# Fitting a helical minibinder to a DUF1795 protein

A histidine sits on a strand of the target, with nonpolar side chains nearby and a helix running alongside. It marks the middle of the site studied here, on a DUF1795 domain-containing protein from Chloroflexota. Every structure and every change in binding described below is predicted, and none has been measured.

Target sequence: MARQGTPAFTGLVLHRDKKWRFKFWYPDGWHRFDLAPGHEGVLYAPEPGDYSTSFSVEAKDIGVKTQESDLDALKEGFLEGLKSLDGLQIEWQDAWVAGALIGLEAKYTFREGEATRKRWVRLLYEGSRQFHVVAQGSSPEEYDYWLPMLNEMMMTLQID

Starting binder, 63 residues: DALELFRQFLPLQRASSKALLALLEKRIGNGEFSPAEYKKLLRRLLKFQKKYKKLAKEIRRRA

Backbone model:
Amino acid sequence: MARQGTPAFTGLVLHRDKKWRFKFWYPDGWHRFDLAPGHEGVLYAPEPGDYSTSFSVEAKDIGVKTQESDLDALKEGFLEGLKSLDGLQIEWQDAWVAGALIGLEAKYTFREGEATRKRWVRLLYEGSRQFHVVAQGSSPEEYDYWLPMLNEMMMTLQID
Amino acid sequence: DALELFRQFLPLQRASSKALLALLEKRIGNGEFSPAEYKKLLRRLLKFQKKYKKLAKEIRRRA
Repeated sequence: MARQGTPAFTGLVLHRDKKWRFKFWYPDGWHRFDLAPGHEGVLYAPEPGDYSTSFSVEAKDIGVKTQESDLDALKEGFLEGLKSLDGLQIEWQDAWVAGALIGLEAKYTFREGEATRKRWVRLLYEGSRQFHVVAQGSSPEEYDYWLPMLNEMMMTLQID
Repeated sequence: DALELFRQFLPLQRASSKALLALLEKRIGNGEFSPAEYKKLLRRLLKFQKKYKKLAKEIRRRA
């Protein structure tokens, strides 16, 4: 069932992680969830019963300090790994360096059972820290509906 | 539920694992790691993968 207009939007709230040193602004009224035990980070969803539409950040220490010359290898592996997704269609992808930050990025659709999901993902590396950043809609229509809010969270994300 | 959140991460975990493996293989091939350092980092990667596999099995068991 398609939605009309834009979601109700009353303000932004700061999420700050002091251990992993990242922050972003999320829409007031979104629900916060911790990740599974042994996985550090956070997930926000506009509706508490459907995690398929959400924005999330997971952080971990990979034990090796990344450097600019790693970009091509990281990109190659990232794209190879995405190929495991059923019905993958990459709409856009990029790999970049900004100062000490390395980013691998893609927007794509894929099939999950009978559903088509849409994701905007970033793998971010700073030193030995790796961040999984996922903005997802449960369908392309849900992604488009929530995109202004997903975009705000993604574009305000800062790694210190 | 934490288990549903993990389902969302499984495909990205494969992408991040492949990215890290590609980095490690390039650096060992370039002589930037000793075999001992490579083994240590590979074991760390396998531990991450094991955590995800354990959670994936739990999700399937509950389904």

The binder's helix 1 lies along the target's strands and helix, passing that histidine, H132. A loop leads into helix 2, which meets the target's loops around H39 and I62. Each candidate is made from the current lead and compared with it, and all edits are to the binder.

## Helix 1 over the target's strands

What happens when F9Q replaces an aromatic ring in helix 1 with an amide? The candidate comes out ahead in the prediction. The phenylalanine lies against target L35 and the polar S56, E58 and H132. Glutamine keeps the L35 contact and hydrogen-bonds to the backbone of target A36, which suggests that this partly polar spot suits a hydrogen-bonding side chain. F9Q becomes part of the current lead.

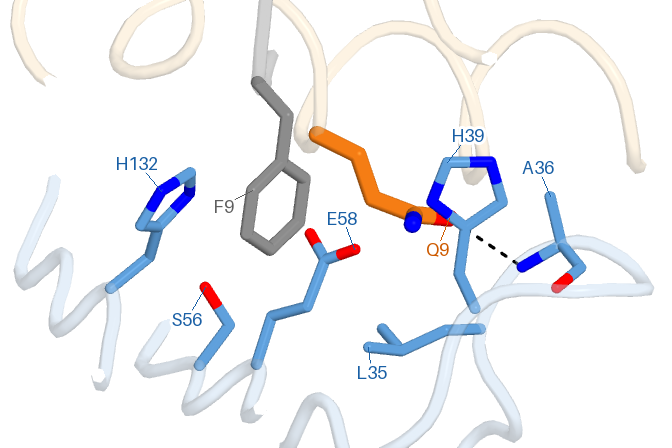
F9Q, with the old side chain in gray, the new one in orange, and target residues including L35, A36 and E58 in blue. In every panel, a dashed line is a polar contact in that particular model; a bond that most other predictions lack is treated as absent in the text.

How do P11D and L12G, a turn further along, change things? Predicted binding is about the same, so neither is kept. Aspartate forms a salt bridge with target R119, although it also approaches the negative E112. Glycine gives up the leucine's nonpolar contacts with target V121, L123 and V134. A gain may be cancelling a loss.

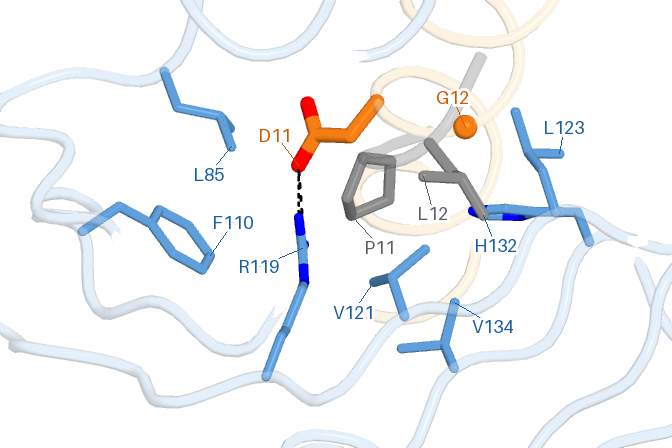
L12G and P11D beside target L85, R119, V121, L123 and V134.

What about S16H in helix 1 with Y52N in helix 2? This is expected to be a much weaker binder. Histidine rests against target Q130 and H132 but lacks the serine's hydrogen bond to H132. Asparagine hydrogen-bonds to target H39, while the tyrosine's packing and its bond to target E58 disappear. Either loss could matter, and the current lead stands.

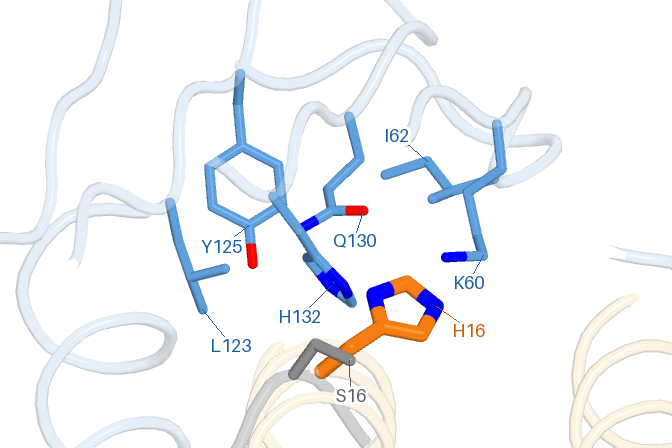
S16H among target L123, Y125, Q130 and H132.

## Along the target's helix and neighboring loops

Suppose A15L in helix 1 is paired with E32V in the connecting loop: what follows? The pair is computed to be strongly unfavorable, and the binder cannot be placed reliably. The alanine fits against target F78, G81 and L82, where leucine may be too bulky. Valine also cannot make the glutamate's hydrogen bond to target Q67. Both edits are dropped.

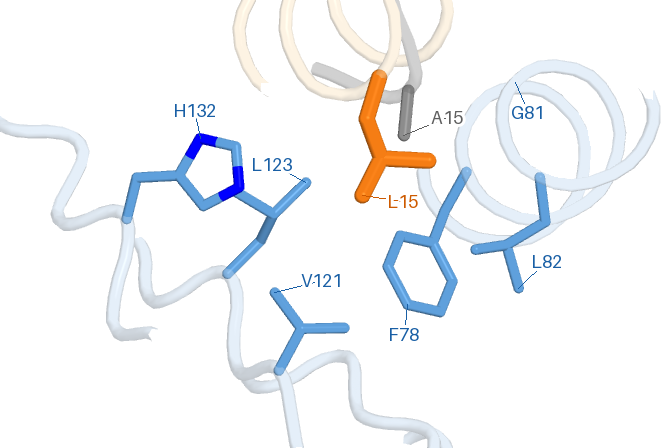
A15L near target F78, G81 and L82.

How does the far end of helix 1 respond to L23F and R27Y? The candidate falls far behind in the prediction, with no dependable bound structure. In the current lead, L23 nestles among target V64, D70 and L74, and R27 pairs with the charge of target D70. The aromatic rings may not fit this space, though their contacts are unknown.

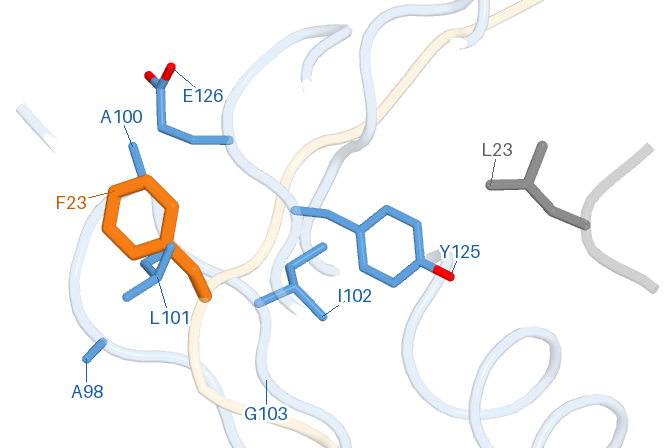
L23F, with the variant laid onto the earlier design's pose, shown with target L101, I102 and Y125.

What comes of K18P in helix 1 together with R44L in helix 2? Binding is expected to be far weaker, and no trustworthy complex emerges. The lysine lies over G77 and G81 of the target's helix, and proline, lacking a backbone hydrogen to donate, might distort the binder at this close approach. Leucine cannot reproduce the arginine's hydrogen bond to the backbone of target D61. Either edit could be responsible, and neither is kept.

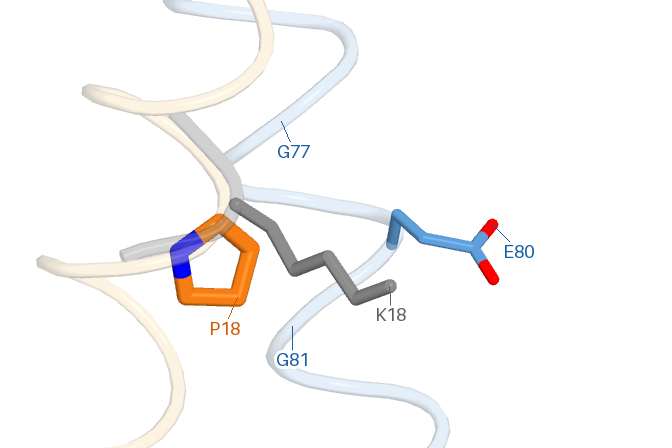
K18P opposite target G77, E80 and G81.

What do the polar edits L23E and E32S do at the end of helix 1 and in the loop? They are expected to hurt badly, and the binding arrangement is uncertain. Glutamate would put a negative charge near target D70 in place of nonpolar packing, and serine may be too short to reach target Q67. The current lead still carries only F9Q.

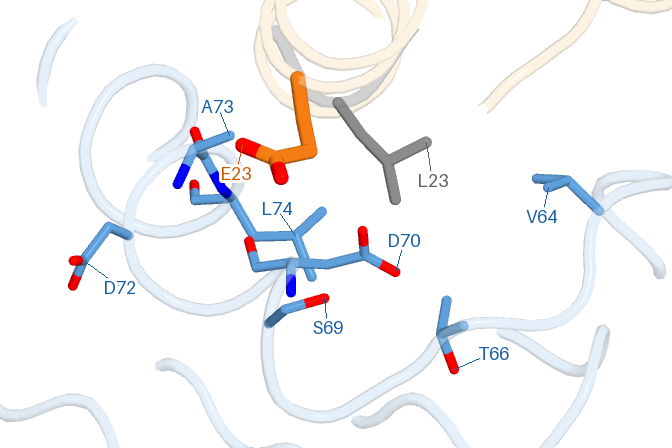
L23E, with the variant laid onto the earlier design's pose, near target V64, D70 and L74.

## The first half of helix 1

Where do F6Y and A15H leave the design? They put it far behind in the prediction. Tyrosine touches target A36 just as phenylalanine does. Histidine keeps the alanine's neighbors and adds a hydrogen bond to target H132, but the binder's S16 loses its own bond to H132, and its L12 comes away from target V121 and L123. A larger residue at position 15 seems to make its contacts at the expense of those around it.

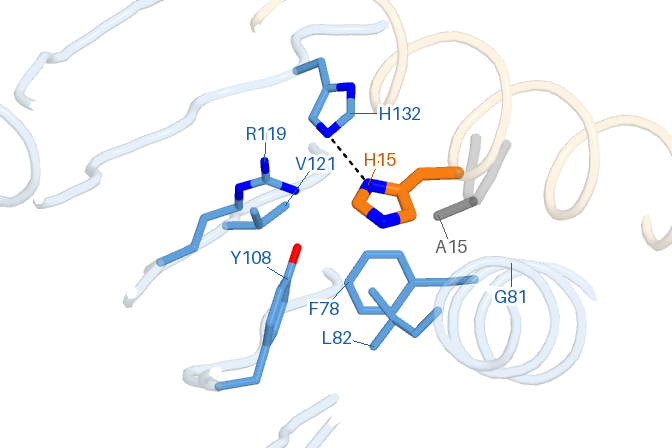
A15H among target F78, G81, L82 and H132.

And if F6Y is combined with P11D? This pair is computed to be favorable, and both edits join the current lead. Tyrosine again rests on target A36. Aspartate lies against target L85 and forms the salt bridge with R119, while the binder's E4 gains another with target R117. These attractions plausibly outweigh the nearness of both acids to target E112, although neither edit is tested alone. In hindsight, the result points to L12G and A15H as the likely burdens in the earlier pairings.

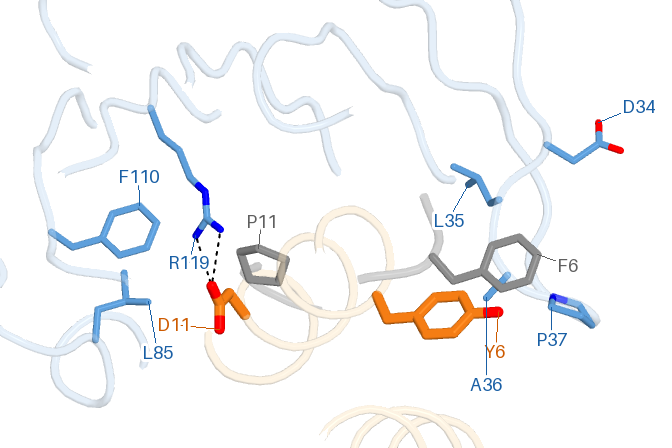
P11D and F6Y with target A36, L85 and R119.

## The rim of the interface

What is the effect of exchanging two arginines of helix 1, through R14H and R27K? The candidate is expected to be a weaker binder and is set aside. Histidine settles against target G81, which the arginine only grazes. Lysine retains the salt bridge with target D70 and touches V64, but loses the hydrogen bond to the backbone of target K65 and the contact with Q67. The cost cannot be assigned to one edit.

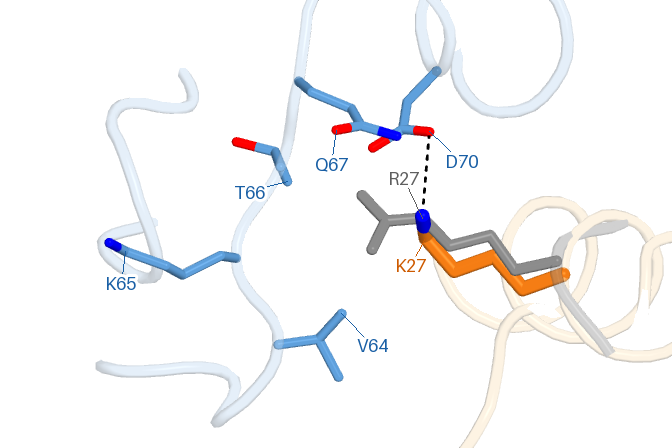
R27K beside target V64, K65, Q67 and D70.

How about D1I at the binder's amino terminus, along with R27S? The prediction is essentially unchanged, so the current lead stays. Isoleucine only brushes target Y51, and the backbone hydrogen bond from position 1 to target G49 goes. Serine makes none of the arginine's contacts, while the binder's L12 regains target L123. Unless such gains compensate, R27 matters less than its contacts suggest, and its lost contacts alone are a poor explanation for the previous result.

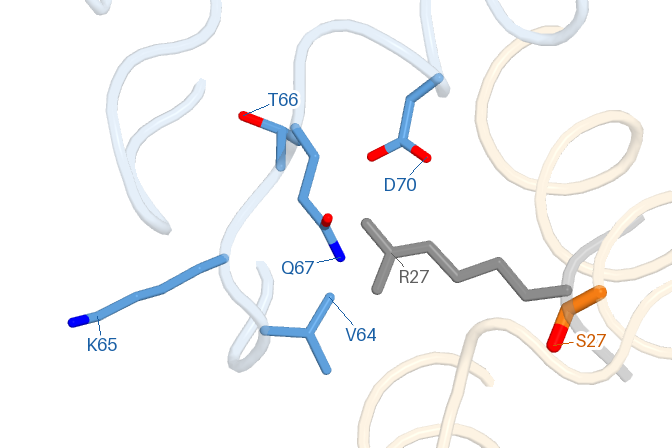
R27S facing target K65, Q67 and D70.

What if two nonpolar residues turn polar, with F33R in the loop and L55Q in helix 2? The edits are computed to be unfavorable. Arginine hardly reaches target V64, against which the phenylalanine sits, and glutamine lets go of target A36. The binder's E32 and F48 also lose contact with target Q67 and I62, respectively. Small nonpolar patches at the edges may help keep the binder seated, and the current lead retains both.

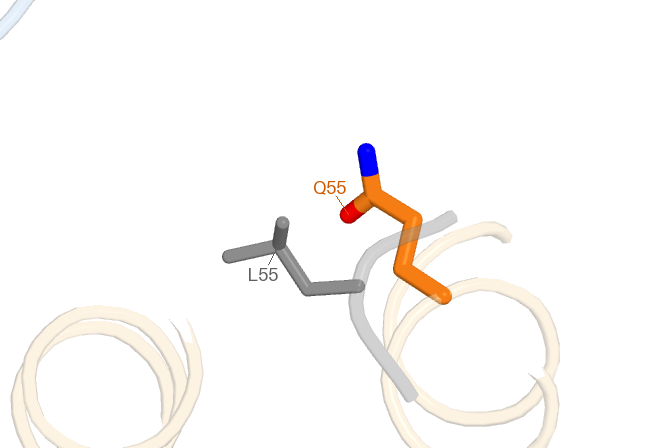
L55Q, with the old binder laid onto the new pose and no target residue near enough to draw.

How does the design take R7Y in helix 1 with L55A in helix 2? It comes out far behind in the prediction. Neither new side chain holds a lasting contact, whereas the arginine lies against target E112 and the leucine against A36. The salt bridge from the binder's E4 to target R117 also vanishes. One reading is that the positive R7 helps the binder's acidic E4 and D11 sit near target E112, though the shortened side chain at position 55 may contribute too.

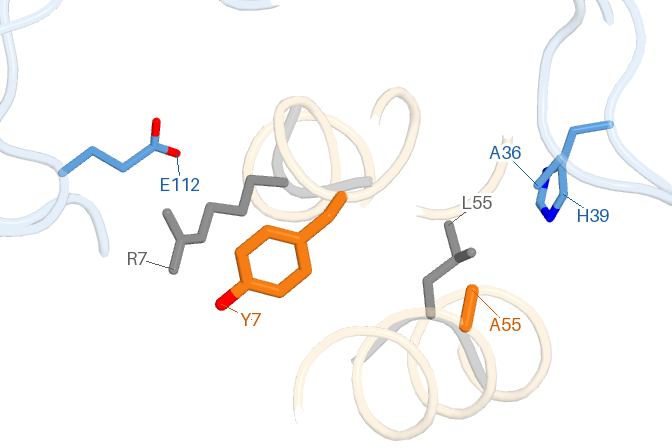
R7Y and L55A with target A36, H39 and E112.

What follows when R7V and R44Q replace an arginine in each helix? A much weaker binder is expected, and the edits are discarded. Valine leaves target E112, and once more the binder's E4 loses its salt bridge with target R117. Glutamine still touches target I62 but gives up G63 and the hydrogen bond to the backbone of D61. The repeated pattern suggests a supporting role for R7, although both of its replacements come with a second edit.

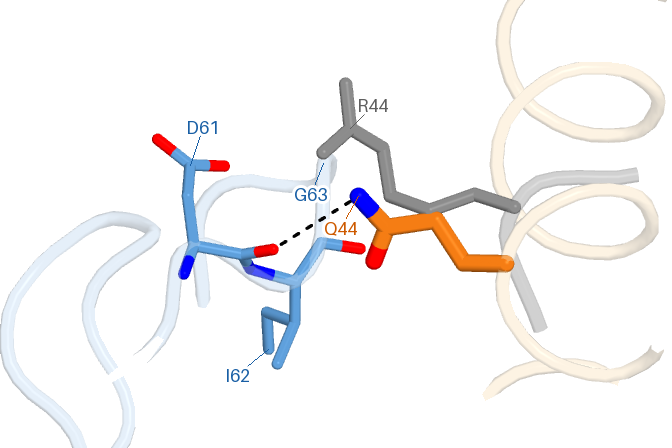
R44Q next to target D61, I62 and G63.

## The inward face of helix 1

What do L20P and A22S do in the second half of helix 1? The candidate is computed to be about level with the current lead and is not adopted. Proline only skims target I62, on which the leucine rests, while serine adds a hydrogen bond to the backbone of target A73. Proline usually strains a helix, and the contacts do not clearly explain why it is tolerated here.

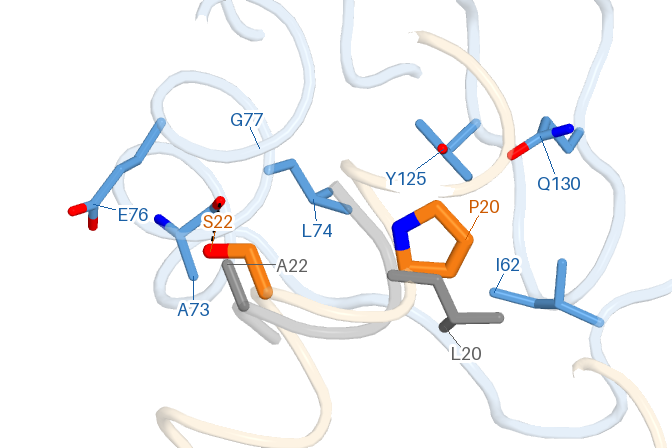
L20P and A22S near target I62, A73 and L74.

How does the same stretch respond when two alanines grow, through A19L and A22K? The pair is expected to hurt greatly, and the binder finds no reliable placement. In the current lead, A19 sits against target L74 and F78, and A22 against target A73. The helices probably run too close here for a long side chain at one or both positions, so the alanines stay.

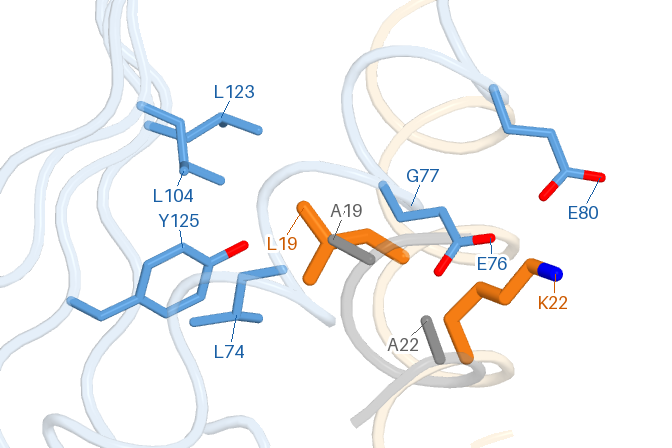
A19L and A22K with target L74, E76, G77 and L123.

What does A15N do by itself? It comes out behind in the prediction and is left out. Asparagine hydrogen-bonds to the backbone of target F78 and reaches L82 and H132, while further along the helix the binder's E4 slips off target Y51 and S52. This single edit ties the cost to position 15. Taken with the leucine and histidine candidates, it suggests that small size matters more there than added contacts.

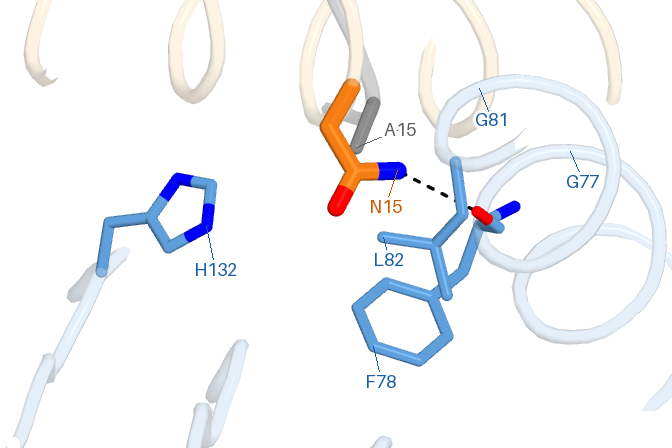
A15N among target F78, G81, L82 and H132.

What happens with two branched nonpolar residues in helix 1, from Q8I and L20V? The candidate is expected to be a stronger binder, and it becomes the current lead. Isoleucine gives up the glutamine's hydrogen bonds to target S54 and the backbone of Y51, keeps the contact with Q136 and adds one with the nonpolar V134. Valine touches target I62 as leucine does, and the binder's S16 gains a hydrogen bond to target Q130. Nonpolar packing on the strand is a plausible source of the gain, but the two edits are not separated.

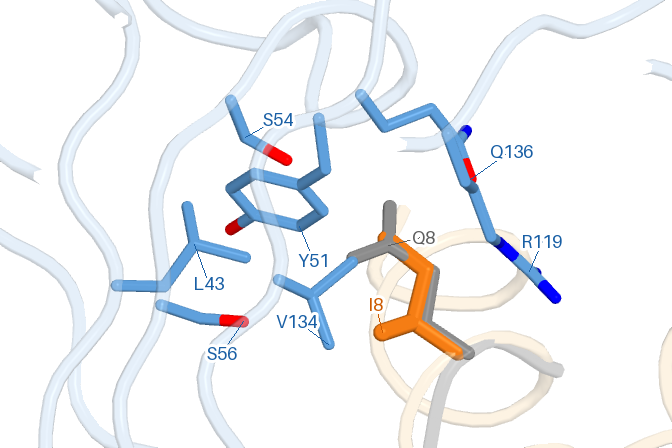
Q8I with target Y51, S54, V134 and Q136.

## What this target wants from a binder

The best design overall carries F6Y, Q8I, F9Q, P11D and L20V. It comes out far ahead of the starting binder in the prediction, and its interface is modelled with confidence.

Final sequence: DALELYRIQLDLQRASSKAVLALLEKRIGNGEFSPAEYKKLLRRLLKFQKKYKKLAKEIRRRA

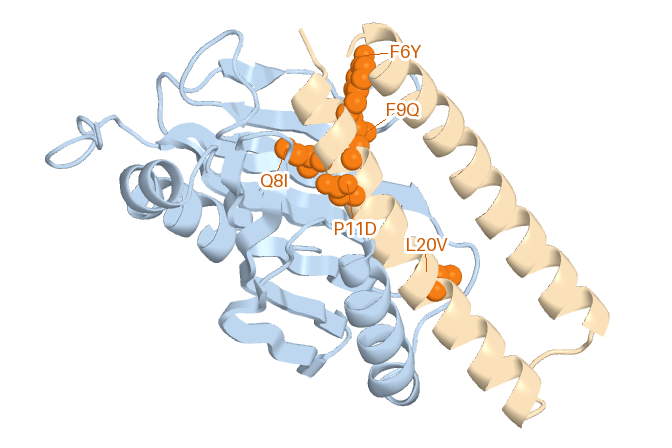
The whole final complex, with the target in pale blue, the binder in pale orange, and side chains that differ from the start as orange spheres.

The predictions favor a helix with a mostly nonpolar, closely fitted face. The binder's I8 and L12 cover the target's strands around V121 and V134, V20 meets target I62, and L23 lies between target V64 and L74. Where the binder passes target F78, alanine is favored at position 15 and, on less direct evidence, at 19.

Around that face, they favor polar side chains with partners: glutamine at binder position 9 for the backbone of target A36, serine at 16 for target Q130 and H132, and acids at 4 and 11 for target R117 and R119, with arginine at 7 beside target E112. The favored designs also keep the binder's F33, R44, Y52 and L55 against the target's loops, although each is changed only alongside another edit.

The predictions argue against larger side chains facing the target's helix at binder positions 15 and 19, a ring or a negative charge at 23, proline at 18, and stripping contacts from the rim. They favor a new hydrogen bond only when the side chain that makes it also fits.